# Side-chain preferences of a minibinder against a DUF211 protein

A methionine set in a loop distinguished the site studied here, a surface of loops, strands and a short stretch of helix on a bacterial DUF211 domain-containing protein. A 78-residue minibinder faced this target mainly through its second and third helices. All structures, and all gains or losses in binding, were computed rather than measured.

Target sequence: MDGQLNVRRVLLDVDLSMRGPTLTAVAAAIQSSPGVAACSITVTEIDTETIGTDVTIEGENMDYESIVEAIEKTGAVVHSLDHLATGDRLIESVLRRR

Starting binder: SGKGRRIFKQFSEEMQEVIDQVEDPKDKAEFKRIKAFAERNFSEADNEAAIEAMMQTAMHILEQMREKLARLQAEAAQ

Computed backbone of the complex, before any changes:
Amino acid sequence: MDGQLNVRRVLLDVDLSMRGPTLTAVAAAIQSSPGVAACSITVTEIDTETIGTDVTIEGENMDYESIVEAIEKTGAVVHSLDHLATGDRLIESVLRRR
Amino acid sequence: SGKGRRIFKQFSEEMQEVIDQVEDPKDKAEFKRIKAFAERNFSEADNEAAIEAMMQTAMHILEQMREKLARLQAEAAQ
């Protein structure tokens, strides 16, 4: 390892304007970012003018800043990084609560 | 595909049924914007995988619309 983090998964809280990009447009922007293998966008809240979403992104050696820039170029807004996974393996069982 | 169009037509009709139950014009306009957002997303689903993913999305949006309606009705009853 060369000392850089291998970003494998991020979970973002992303707001879309109802007049802004579609979910597909946001997904396409994310998938075009270096290192991204897959993304999933889930609508979590609908407010007066805003669609709140949870965006899960998985890949290899992803660049968080580039992903955020790609999302925001569509007109969507990234509010927070809610989950970060790095390394050669993903730790799944630690993140689930019962 | 014809299957996708039939399914999304059903979701659009159910969303309209929710809208029809909203009495306040400002609230109704908001629900109409939600439906329009969903329909823009439906129109971009052009393959089997995208249609499957958008079905899940349509279900979530419709659930959110029904919850918003229920909250409005509960507030009106207080």

Each mutant was made from, and compared with, the best design at that point, termed the parent sequence. Mutations were carried forward only where stated.

## 1. E30D

Binder Glu30, on helix 2, lay against target Thr48 and hydrogen-bonded to its backbone. It would seem that E30D left predicted affinity about where it was. Aspartate kept the contact without the hydrogen bond, suggesting that this bond contributed little.

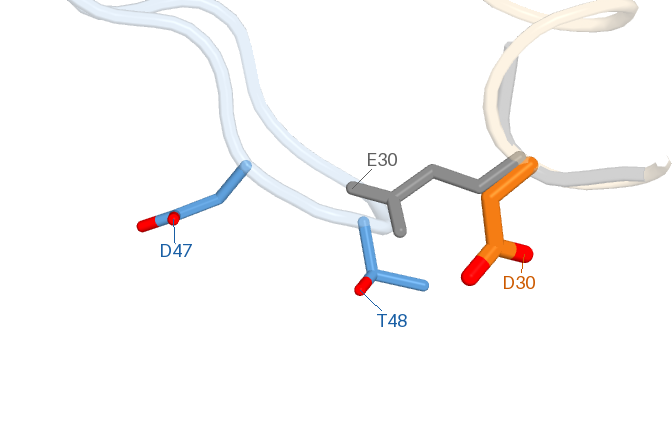
E30D beside target Asp47 and Thr48, with the old side chain in gray, the new one in orange and target residues in blue. These views use one predicted model apiece and draw its polar contacts as dashes; some don't hold up in repeat predictions, and the text doesn't count them.

## 2. E30F

E30F replaced the same glutamate, next to target Thr48, with an aromatic residue. The predicted change in binding was an increase, and the mutation was carried forward. Phe30 touched target Met18, Ile46, Asp47 and Thr48, while binder Arg33 and Lys68 gained hydrogen bonds to the target backbone. The broad ring probably covered nonpolar surface that neither acidic side chain could bury.

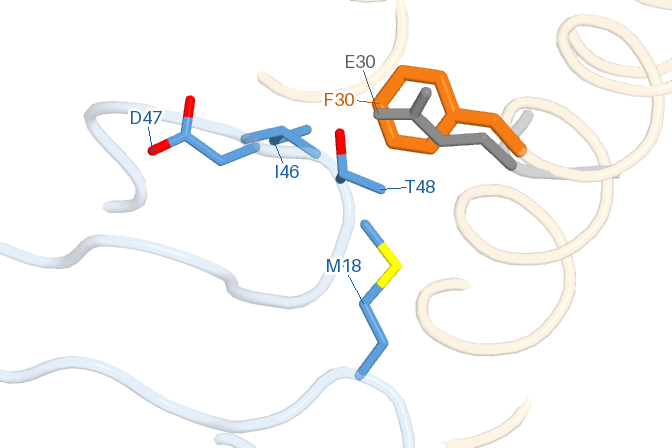
E30F with target Met18, Ile46, Asp47 and Thr48.

## 3. I34V

Binder Ile34, a turn further along helix 2, rested on target Ile46. Set against I34V, the parent sequence remained the better predicted binder. Valine touched both Met18 and Ile46 of the target, but binder Lys68 no longer packed against Ile46, a loss that may have outweighed the added contact.

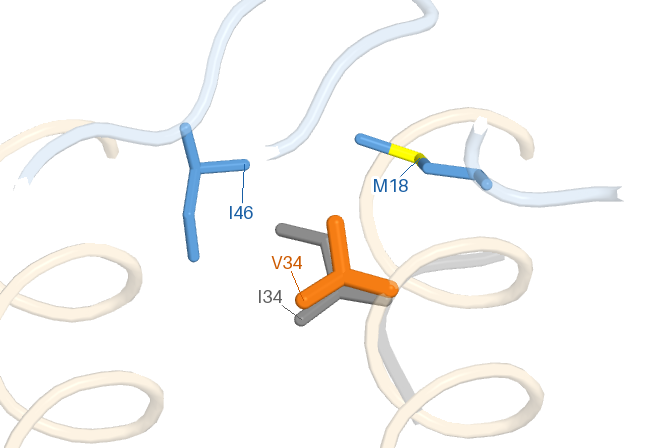
I34V with target Met18 and Ile46.

## 4. M54N

Binder Met54, on helix 3, only grazed target Thr24. M54N appeared to leave predicted affinity lower. Asparagine made the same marginal contact, so the interface offered no clear explanation, although asparagine generally suits a helix less well than methionine.

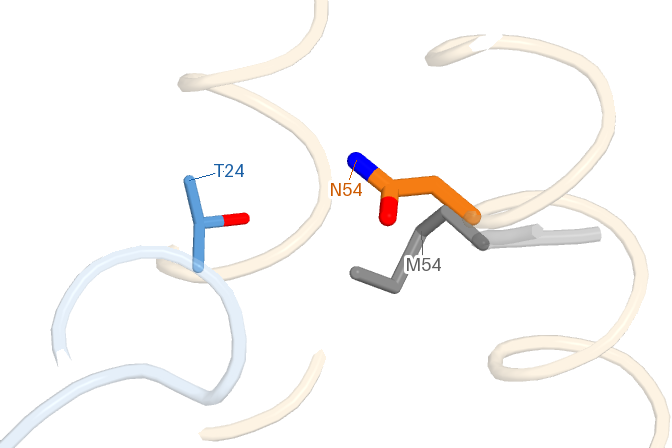
M54N with target Thr24.

## 5. K68H

Binder Lys68, on helix 3, lay along target Ile46 and hydrogen-bonded to its backbone. For K68H, the computed change in binding was a large decrease. Histidine held no stable contact with the target, probably because it lacked the reach and flexibility of lysine.

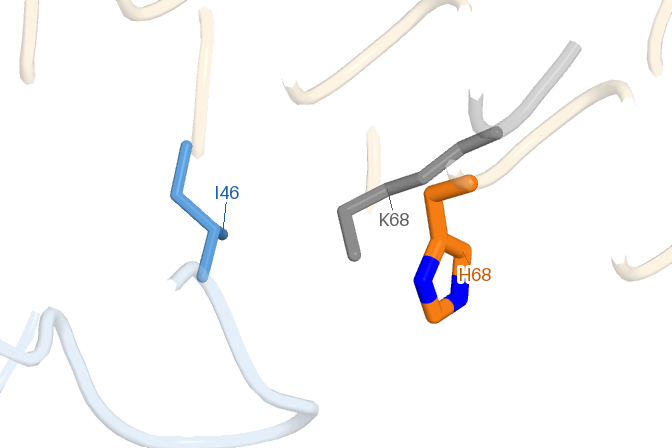
K68H with target Ile46.

## 6. R40E

Binder Arg40, on helix 2, touched target Arg19 and hydrogen-bonded to the loop backbone at Met18 and Gly20. Had R40E been adopted, it would have displaced a better predicted binder. Glutamate touched only target Thr22. Its carboxylate cannot donate hydrogen bonds to backbone carbonyls, which likely accounted for the decline.

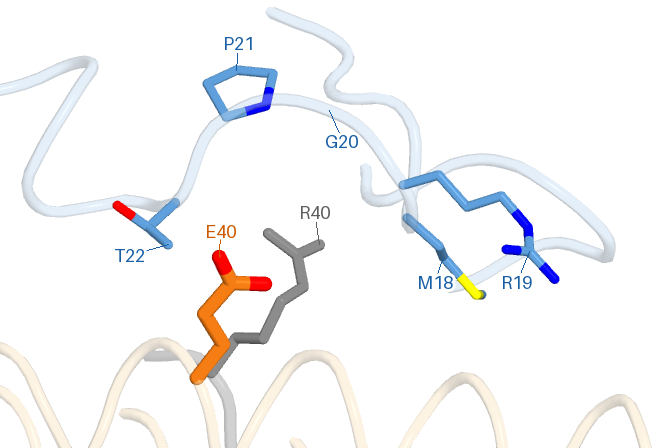
R40E with the target loop from Met18 to Thr22.

## 7. K68R

K68R kept the positive charge of the binder lysine that packed and hydrogen-bonded at target Ile46. The mutation seemed to leave modelled affinity lower. Arginine preserved the backbone bond but not the packing, suggesting that the fit of the side chain mattered alongside its chemistry.

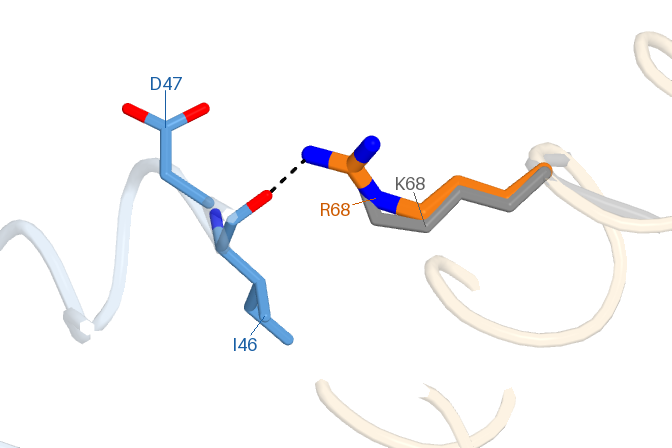
K68R with target Ile46 and Asp47.

## 8. D46P

Binder Asp46, in the loop between helices 2 and 3, had no persistent target contact. The computed effect of D46P was an increase in binding, and it joined E30F in the parent sequence. Proline met target Thr24, and binder Met54 settled against target Leu23 and Thr24, although binder Glu44 and Gln64 lost hydrogen bonds and Thr57 lost its packing. Proline may have stiffened the loop in a shape suited to the target helix.

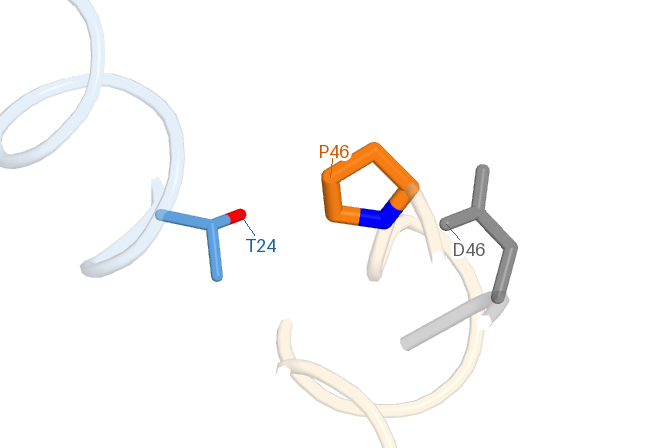
D46P with target Thr24, the old binder superimposed on the new pose.

## 9. Q64M

Binder Gln64, on helix 3, now touched only target Ile46. With Q64M in place, the parent sequence was outperformed in predicted binding, and the mutation was retained. Methionine extended over target Val43, Glu45 and Ile46. A flexible nonpolar chain plausibly suited this strand better than an amide that no longer bonded to it.

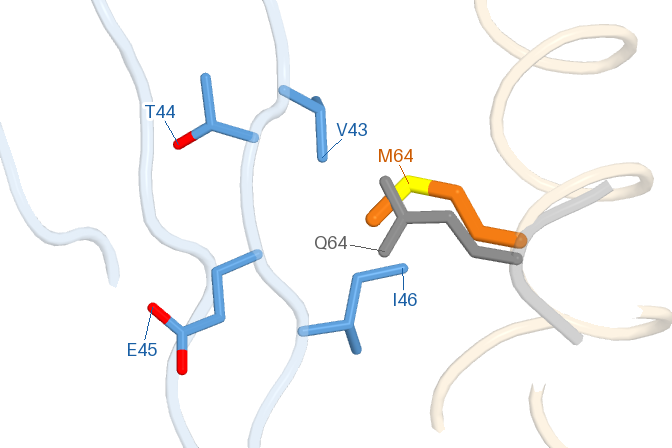
Q64M with the target strand from Val43 to Ile46.

## 10. I34V

I34V again shortened the binder isoleucine contacting target Ile46, this time with D46P and Q64M present. It would seem that predicted affinity stayed about the same. Valine once more added target Met18, and binder Lys68 now kept its packing, which might explain why the earlier penalty disappeared.

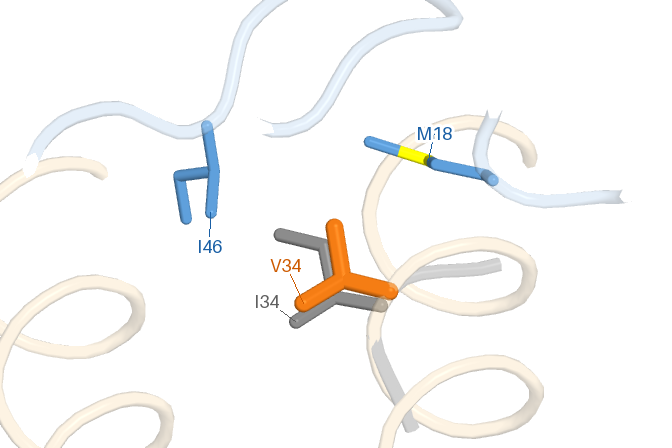
I34V beside target Met18 and Ile46.

## 11. N41F

Binder Asn41, on helix 2, touched target Thr22 and hydrogen-bonded to the backbone of Leu23. The predicted change in binding for N41F was a steep decrease. Phenylalanine contacted Leu23 without that bond, and binder Pro46 and Met54 lost their packing against the target helix. The ring probably both removed a polar anchor and held neighbouring surfaces apart.

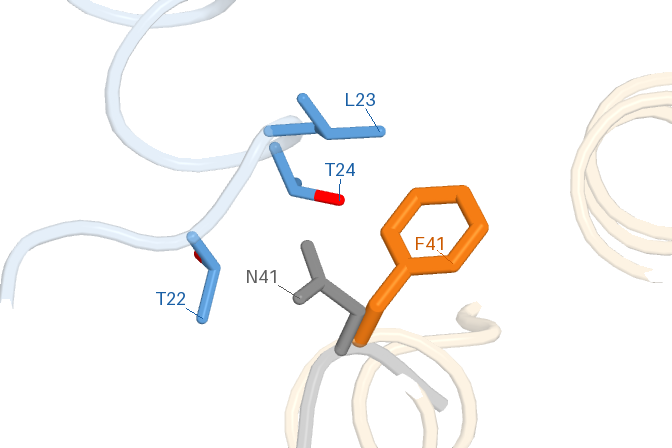
N41F with target Thr22, Leu23 and Thr24.

## 12. F30V

Binder Phe30 spanned target Met18, Ile46, Asp47 and Thr48. Compared with F30V, the parent sequence was expected to be the better binder. Valine reached only Thr48, and binder Lys68 lost its bond to the target backbone. Nonpolar character without the size of the ring was apparently insufficient.

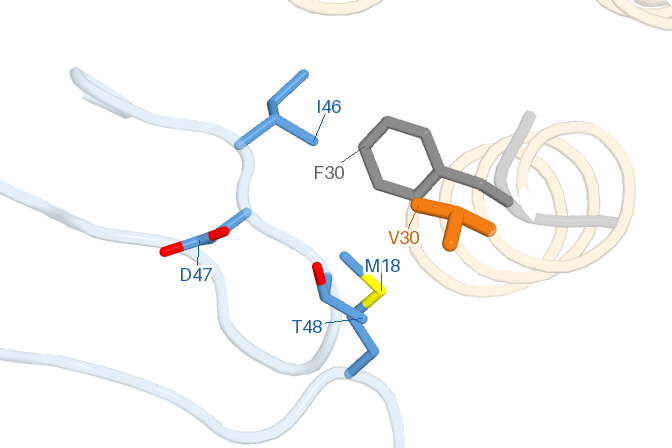
F30V with target Met18, Ile46, Asp47 and Thr48.

## 13. K68Y

K68Y put tyrosine in place of the binder lysine that engaged target Ile46 and its backbone. The mutation appeared to leave computed affinity lower. Like histidine, tyrosine found no lasting target contact, suggesting that a rigid ring could not place its hydrogen-bond donor where lysine did.

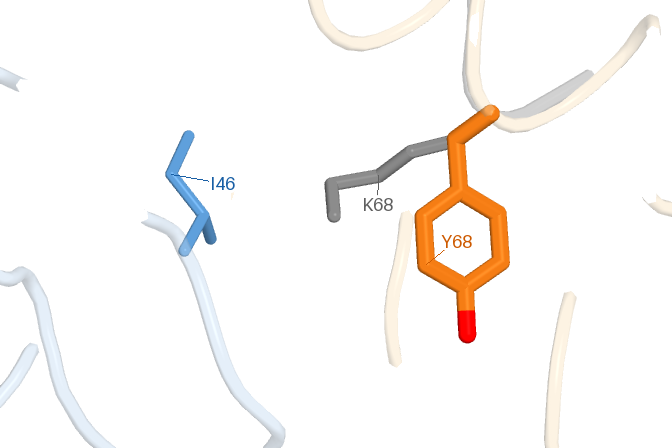
K68Y with target Ile46.

## 14. R40Y

Binder Arg40 now touched target Arg19 and Thr22 while bonding to the backbone at Met18 and Gly20. For R40Y, the modelled change in binding was a decrease. Tyrosine kept only the Thr22 contact, and binder Arg33 lost a salt bridge with target Glu49. Aromatic bulk seemed a poor substitute for arginine's hydrogen-bond donors.

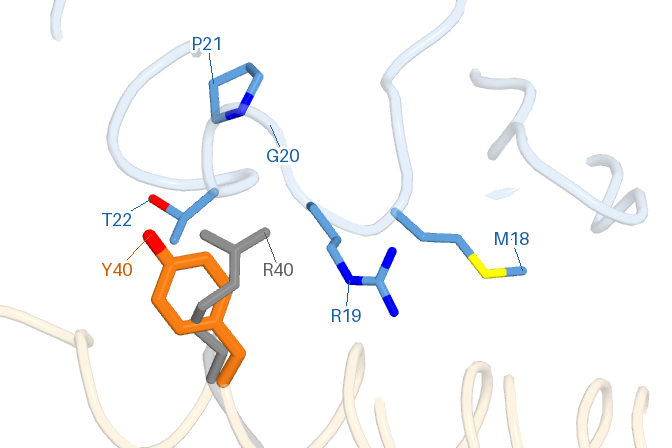
R40Y with the target loop from Met18 to Thr22.

## 15. R40E

R40E again reversed the charge of the binder arginine bonded to target Met18 and Gly20, now alongside D46P and Q64M. Against this mutant, the parent sequence was by far the better predicted binder. Glutamate again touched only target Thr22. The additional loss of the salt bridge from binder Arg33 to target Glu49 may have deepened the penalty.

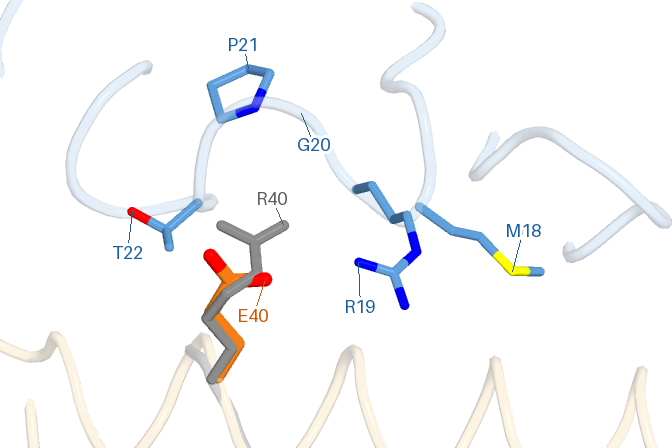
R40E beside target Met18, Arg19, Gly20, Pro21 and Thr22.

## 16. M64L

Binder Met64 lay across target Val43, Glu45 and Ile46. It would seem that M64L left predicted affinity far lower. Leucine retained only Ile46, so although it is also nonpolar, its shorter, branched chain was probably unable to follow the strand.

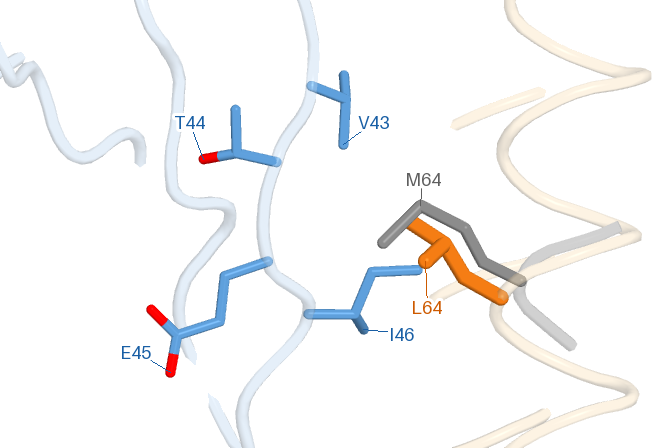
M64L with the target strand from Val43 to Ile46.

## 17. I34V and M55A

This mutant combined I34V, facing target Ile46, with M55A, at a helix 3 position lacking any steady target contact. The predicted change in binding was an increase, and both mutations were kept. Val34 touched target Met18 and Ile46, while Ala55 still made no stable contact. Binder Met64 gained target Thr44 and binder Met65 gained target Ile46, whereas binder Phe37 lost target Leu23.

Because I34V alone had been neutral in the same parent sequence, the gain presumably depended on M55A, by itself or together with valine. The contacts did not establish how.

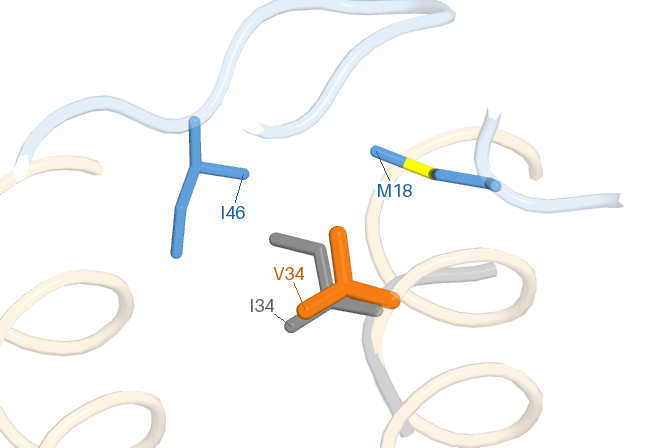
I34V in the double mutant, with target Met18 and Ile46.

## The best design and what the target favored

The best design carried E30F, I34V, D46P, M55A and Q64M. It ranked far above the starting sequence in predicted binding, and its interface was modelled with confidence.

Final binder: SGKGRRIFKQFSEEMQEVIDQVEDPKDKAFFKRVKAFAERNFSEAPNEAAIEAMAQTAMHILEMMREKLARLQAEAAQ

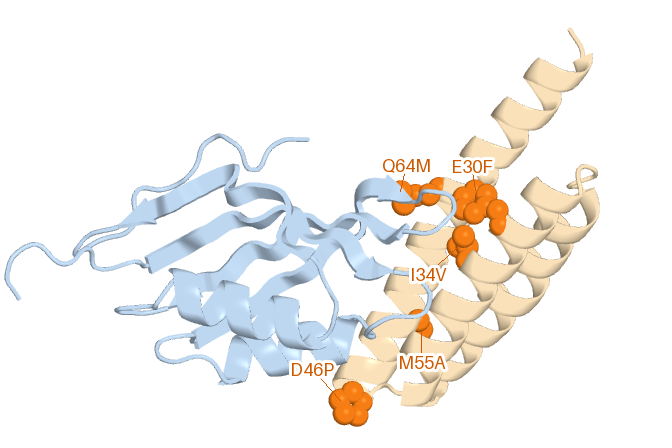
The final complex, with the target in pale blue, the binder in pale orange and side chains that differ from the start as orange spheres.

The predictions favored well-fitted nonpolar cover around target Met18 and Ile46: a broad aromatic ring at binder position 30 and a long, unbranched methionine at 64. Position 34 accepted isoleucine or, depending on the surrounding sequence, valine. Near the target helix, proline at binder position 46 and methionine at 54 were preferred, while alanine at 55 was examined only together with Val34.

They also favored polar side chains able to reach the target backbone: binder Arg40 at target Met18 and Gly20, binder Asn41 at target Leu23, and binder Lys68 at target Ile46. The changes to avoid were rings at these three binder positions, an acid at 40, valine at 30 and asparagine at 54. Even the conservative K68R and M64L lowered predicted binding, suggesting that this target discriminated by reach and shape as well as by chemical class.